# A nanobody against the helix and strand of a NusA domain

A leucine sat at the centre of this site, on a strand beside an acidic helix, with its backbone available for hydrogen bonding. It belonged to the target, a protein containing a transcription factor NusA N-terminal domain, from an Actinomycetota bacterium. Every complex described here was modelled, so structures and binding outcomes alike are predictions, not measurements.

Target sequence: MKLGSDIKQAIESLALDKGVDVDSMYEALVSAFRSAYMRIPGAAEEARVTLDPDSGEITVYAQELDVDGNVIKEWEPDISDSDLEE

Starting nanobody (VHH): QVQLQESGGGLVQAGDSLRLSCAASGRTRGIYLMGWFRQAPGKEREFVAGINAFIVRTHYADFVKGRFTISRDNVKNTVYLQMNSLKPEDTAVYYCAASTGPIGRLTEDDFDYWGQGTQVTVSS

Here is the predicted structure of the unmutated complex.
Amino acid sequence: MKLGSDIKQAIESLALDKGVDVDSMYEALVSAFRSAYMRIPGAAEEARVTLDPDSGEITVYAQELDVDGNVIKEWEPDISDSDLEE
Amino acid sequence: QVQLQESGGGLVQAGDSLRLSCAASGRTRGIYLMGWFRQAPGKEREFVAGINAFIVRTHYADFVKGRFTISRDNVKNTVYLQMNSLKPEDTAVYYCAASTGPIGRLTEDDFDYWGQGTQVTVSS
């Protein structure tokens, strides 16, 4: 999944106008995408999401954890962009 | 609740390369940033490099000048510092550090968890 250039530019302009660290805005977006993934039926029990601020690329990684909370398996789930828009 | 264990330190010659590792264990899901500090004898501990857990973003101190590269293996919860073109002034104890909150100035105060350190010695 990739942020559209218009959305990326709007986020960066707003951060500049408000004097807010743009990385903090992207980190909040990452949290929102993780939450959206976790609501999808059949979502893994855990996930992490990454965003590349330069490209706008967003990647969801489904995770399997052991009993101690360590990640033992990680994969890219088969999900659509429309599944994440909610 | 987070334990950090460094490895990979040693004695090398100027111009050599060395790779440090930092394995994190415990309640690691709350880690916001992992990174490296160093402390030479008689000096303050100083930031070297850091890597964000959420976005593709790395931070480097100015003295690194492209010689060091930080990377992360999220499955192993391990951060690496590849140190190339080492100089005698890189001689220090290198500490792994982790933050559970947003960073400000990349100073010691921003980091909540610390390893015990690994010695790197660069001879001329």

Numbering runs sequentially along each chain, without an antibody scheme. A script chose the edits, always in the binder, and applied them to the running best.

At the start, the binder's CDR2 loop made most of the contacts. Its Phe54 and Val56 formed backbone hydrogen bonds with that central leucine, Leu51, while its Ile55 and Arg57 reached the helix.

## CDR1 and CDR2 around the target's Glu27

Computationally, the binder carrying Phe54 to Glu bound comparably to the running best, and the edit was not kept. Like the ring it replaced, the glutamate touched the target's Val30 and kept the backbone bond to Leu51. It gained a salt bridge with the target's Arg34 but sat near the like-charged Glu27, which lost its hydrogen bond to the binder's Asn52. These gains and losses may have cancelled.

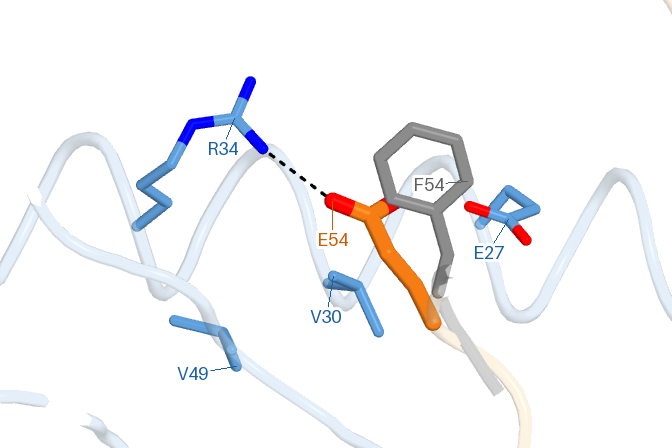
Phe54 to Glu beside the target's Glu27, Val30 and Arg34, with the old side chain gray, the new one orange and target residues blue. In every panel, a dashed line is a polar contact in that particular model; the description keeps to bonds found in a majority of the models.

In silico, Tyr32 to Leu raised affinity for the target, and this design became the running best. In CDR1, the tyrosine had both leaned against the target's Glu27 and hydrogen-bonded to it. Leucine kept only the nonpolar contact, so the hydrogen bond was apparently dispensable, though the contacts did not explain the gain.

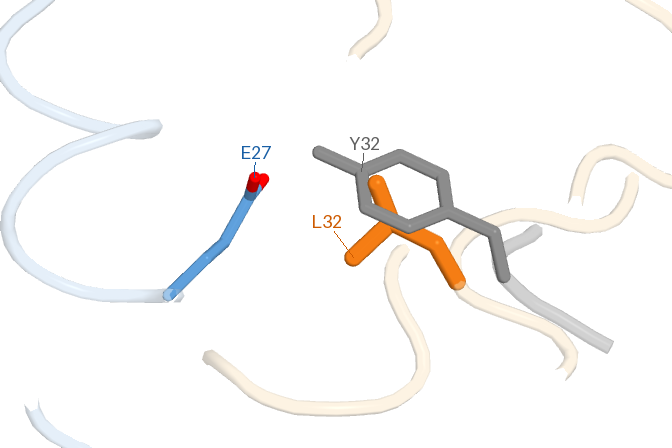
Tyr32 to Leu next to the target's Glu27.

Upon Phe54 to Tyr and Val56 to Glu, the complex was predicted to form far less readily. Phe54 had rested against the target's Glu27 and Val30, and Val56 against its Asp52. No reliable binding arrangement emerged for the variant. A new carboxylate near Asp52 was a plausible liability, but this design could not separate the edits.

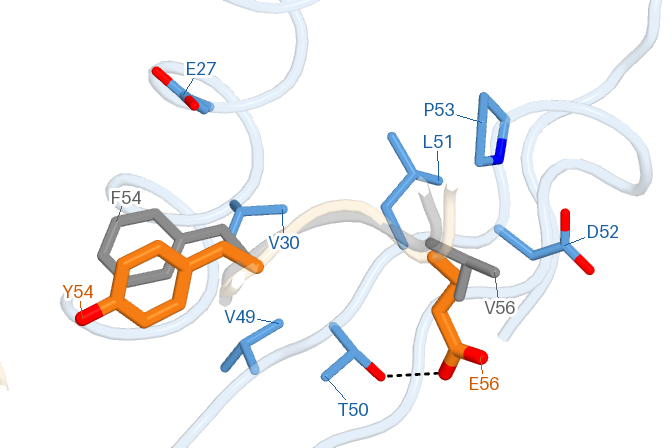
Phe54 to Tyr and Val56 to Glu, with the target's Glu27, Val30, Leu51 and Asp52.

With Phe54 to Met and Arg57 to Asn, predicted binding deteriorated sharply. The model could not place this binder with any certainty. Methionine replaced the ring over the target's Val30 with a flexible chain, and asparagine lacked the charge for Arg57's salt bridge to the target's Asp23. Either change could have contributed.

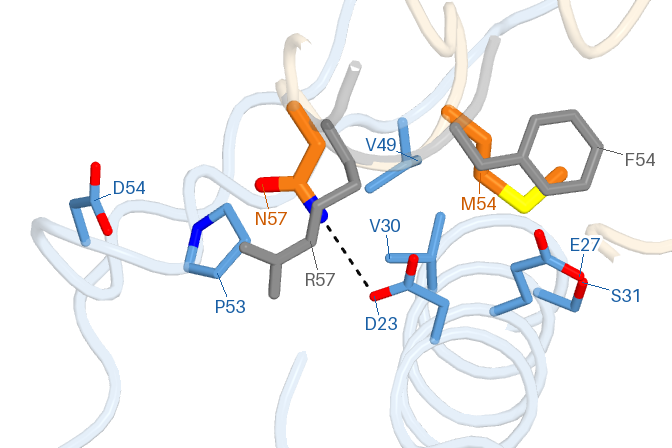
Phe54 to Met and Arg57 to Asn near the target's Asp23, Glu27, Val30 and Pro53.

Leu32 to Asn, Phe54 to Tyr and Val56 to Pro together made a much worse binder in the model, with no dependable placement. Leu32 and Phe54 had both touched the target's Glu27, and their replacements were more polar. Proline also lacks an amide hydrogen, which may have upset position 56's backbone pairing with the target's Leu51.

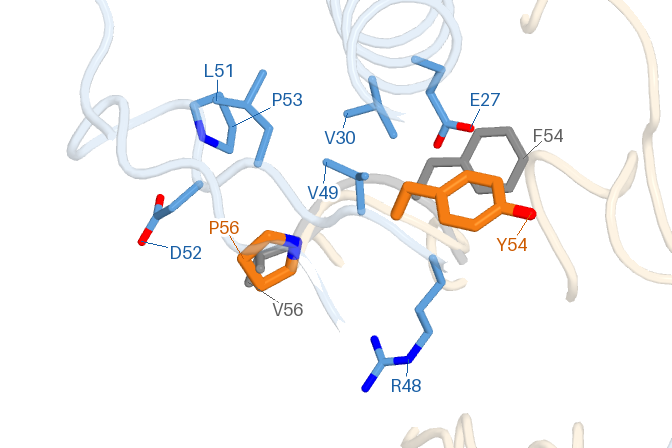
Phe54 to Tyr and Val56 to Pro, with the target's Glu27, Val30, Leu51 and Asp52.

## CDR2 between the helix and the strand

Next came Val56 to Glu alone, and its computed binding was far weaker than that of the running best. Valine had bonded through its backbone to the target's Leu51 and lain against Asp52, whereas the glutamate variant had no convincing fit. Repulsion from Asp52 was a reasonable explanation in this arrangement of the loop. The edit was also enough to account for the earlier loss alongside Tyr54.

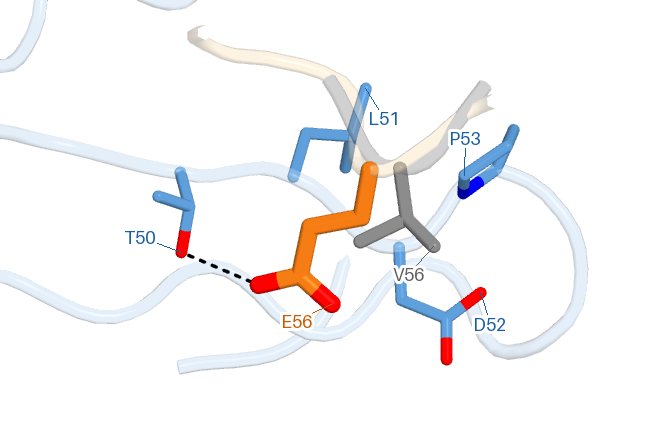
Val56 to Glu beside the target's Thr50, Leu51, Asp52 and Pro53.

Computationally, the binder carrying Arg57 to Trp compared very unfavorably with the running best. Arginine had lain along the target's Asp23 and Pro53, forming a salt bridge with the aspartate. With tryptophan, the binder's position became uncertain. This acidic spot probably suited a flexible, positive side chain better than a bulky neutral ring.

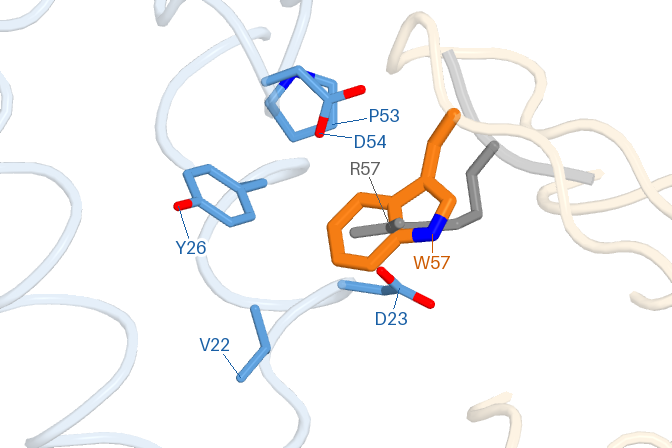
Arg57 to Trp near the target's Asp23, Tyr26 and Pro53.

In silico, Leu32 to Tyr with Asn52 to Tyr greatly lowered affinity, leaving no trustworthy complex. The first edit restored the starting residue, while the second put a large ring where a small amide had hydrogen-bonded to the target's Glu27. Since the starting design had accommodated Tyr32, crowding from Tyr52 seemed the likelier cause.

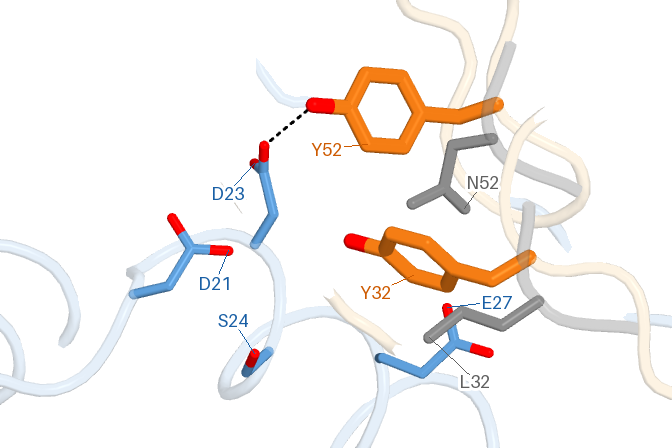
Asn52 to Tyr and Leu32 to Tyr, with the target's Asp23, Ser24 and Glu27.

Upon Leu32 to Phe and Ile55 to Asn, the modelled complex formed far less readily, and its geometry was unresolved. Leu32 had touched only the target's Glu27. Ile55, however, had nestled among the target's Asp23, Tyr26, Glu27, Leu51 and Pro53, bridging helix and strand, so it had more contact to lose.

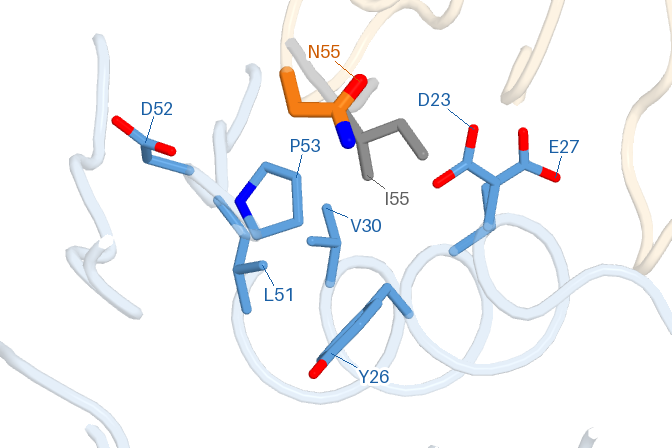
Ile55 to Asn among the target's Asp23, Tyr26, Glu27, Leu51 and Pro53.

With Ile55 to Asn alone, predicted binding deteriorated severely. Again no credible complex emerged, so the loss did not require Phe32. Asparagine is close to isoleucine in size, but its polar amide was probably a poor match for the nonpolar surfaces of the target's Tyr26, Leu51 and Pro53.

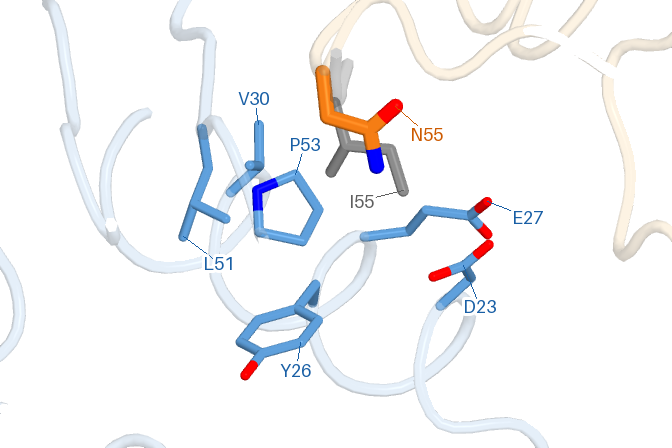
Ile55 to Asn, laid onto the earlier design's pose, with the target's Tyr26, Leu51 and Pro53.

## CDR1's reach and CDR2's backbone pairing

Arg29 to Asn, Asn52 to Gly and Phe54 to Glu together gave a better predicted binder, which became the running best. Position 29 traded a salt bridge with the target's Glu46 for a hydrogen bond to its Gln63. Gly52 gave up the hydrogen bond to the target's Glu27, and Glu54 kept only its backbone bond to Leu51.

The binder also shifted. Its Arg27 now touched the target's Asn70 and hydrogen-bonded to the backbone of Asp68. Its Val56 left the target's Asp52 for Leu51, while its Ile55 lost touch with Leu51 and its Asn74 with the target's Arg48. The new placement may have been the benefit, but no single edit could be credited.

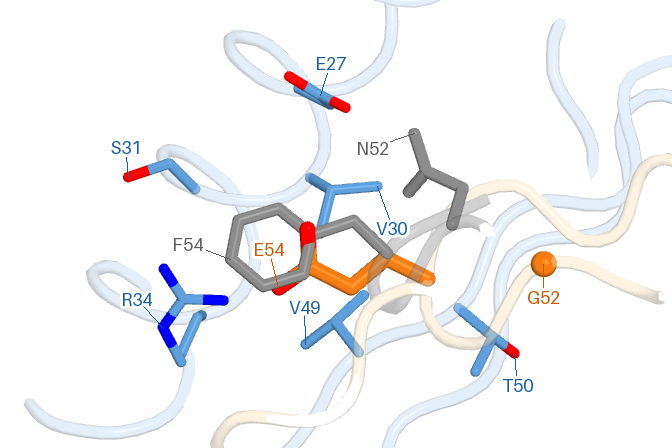
Phe54 to Glu and Asn52 to Gly near the target's Glu27, Val30 and Arg34.

The Glu54 to Pro variant had computed binding on par with the running best, and was not carried forward. Both residues made the backbone bond to the target's Leu51. Because proline has no amide hydrogen to donate, that bond presumably used the binder's carbonyl oxygen. The backbone seemed to matter more here than the side chain.

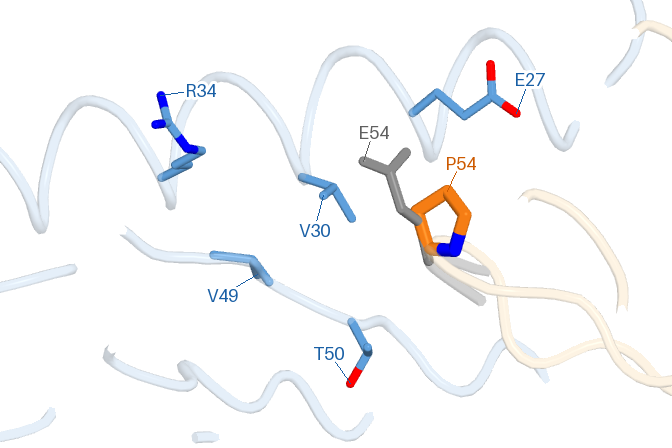
Glu54 to Pro, with the target's Glu27, Val30, Arg34 and Val49.

Computationally, the binder carrying Arg27 to Gln, Asn29 to Leu and Ile55 to Val bound far less well than the running best. Gln27 lost arginine's hold on the target's Asp68 and Asn70, and Leu29 could not hydrogen-bond to its Gln63. The binder's framework Asn74 also lost a hydrogen bond to the target's Tyr61. Val55 kept the neighbors that isoleucine had touched, which pointed toward the CDR1 edits without clearing the smaller valine.

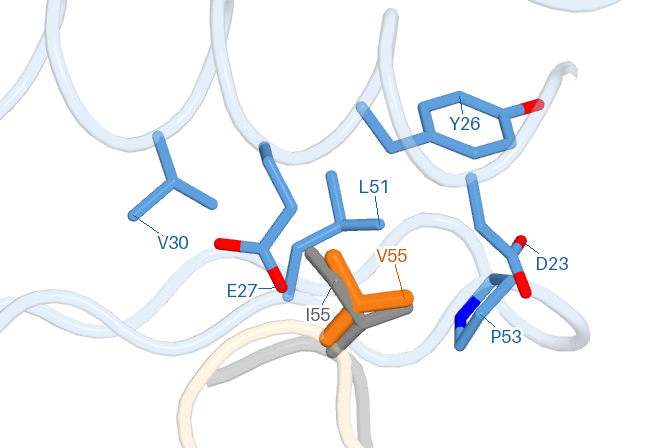
Ile55 to Val among the target's Asp23, Tyr26, Glu27 and Pro53.

In silico, Gly30 to Ser with Val56 to Glu raised affinity, and both edits passed into the running best. Position 30, in CDR1, made no lasting target contact before or after. Glu56, like valine, lay against the target's Thr50 and Leu51 and kept the backbone bond. Elsewhere, the binder's Glu54 gained contact with the target's Val30, its Arg57 with Asp23, and its Asn74 hydrogen-bonded to Arg48.

The same glutamate had been very costly earlier, when position 56 lay against the target's Asp52. The intervening shift may have made the charge tolerable, although Ser30's share in the gain was unknown.

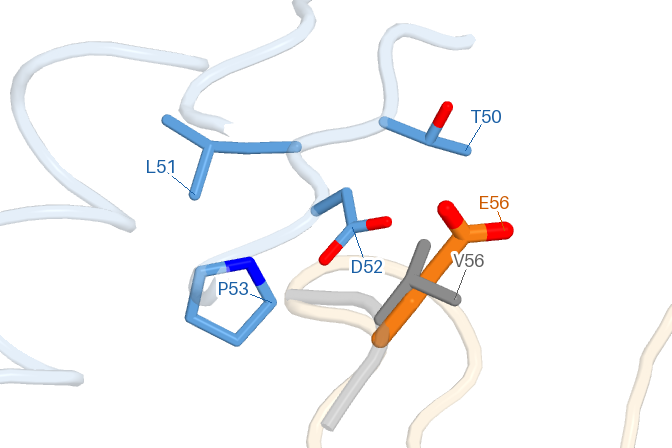
Val56 to Glu along the target's Thr50, Leu51, Asp52 and Pro53.

## CDR1 at the target's Asp68 to Val71 loop

Upon Gly26 to Lys and Glu56 to Asp, the complex was predicted to form much less readily. Lys26 touched the target's Asn70 but lost glycine's backbone bond to Val71. The binder's Arg27 let go of the target's Asp68 and formed a salt bridge with Glu74, close to the like-charged Arg48. The shorter Asp56 kept its backbone bond but lost its packing against the target's Thr50 and Leu51, and brought its charge near Asp52. Both edits plausibly hurt.

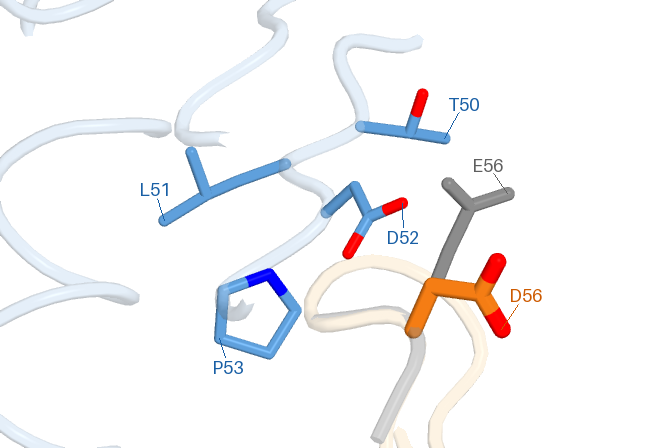
Glu56 to Asp beside the target's Thr50, Leu51 and Asp52.

With Gly26 to Arg, Arg27 to Lys and Glu54 to Asp, predicted binding deteriorated. Arg26 only grazed the target's Asn70, and the backbone bond to Val71 passed to Lys27. That lysine formed a salt bridge with the target's Glu74, but sat near Arg48 and lacked arginine's bonds to Asp68 and Asn70. Asp54 stayed near the target's Glu27 while losing Val30, and the binder's Asn74 released Arg48. The new salt bridge apparently did not offset these losses.

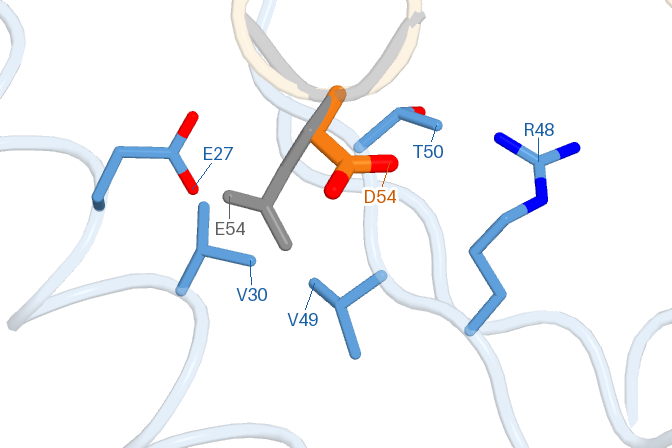
Glu54 to Asp, with the target's Glu27, Val30 and Val49.

## What this target wants

The overall best design carried Asn29, Ser30, Leu32, Gly52, Glu54 and Glu56. It was predicted to bind far better than the start, with moderate confidence in the modelled interface.

Final nanobody: QVQLQESGGGLVQAGDSLRLSCAASGRTNSILLMGWFRQAPGKEREFVAGIGAEIERTHYADFVKGRFTISRDNVKNTVYLQMNSLKPEDTAVYYCAASTGPIGRLTEDDFDYWGQGTQVTVSS

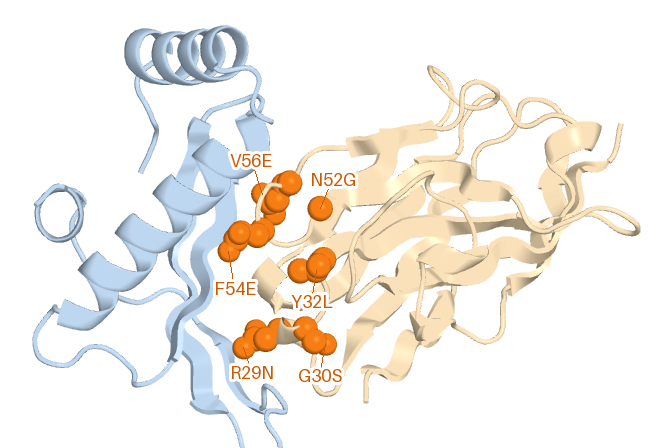
The final complex, with the target pale blue, the binder pale orange and side chains that differ from the start as orange spheres.

The predictions favored a CDR2 that paired with the target's Leu51 through the backbones of positions 54 and 56. They favored hydrophobic Ile55 between helix and strand, and positive Arg57 at the target's Asp23. Position 54 accepted Phe, Glu or Pro, depending on the design. Position 56 accepted Val, or Glu in a later design where it lay against the target's Thr50 and Leu51.

In CDR1, the predictions preferred Leu to Tyr at position 32. Evidence from combined edits also favored Gly26 and Arg27 against the target's Asp68 to Val71 loop, Asn29 at its Gln63, and a small residue at CDR2 position 52.

The predictions argued against polar Asn at binder position 55, bulky neutral Trp at 57, and an acid crowding the target's Asp52. More tentatively, they disfavored long basic side chains at binder position 26.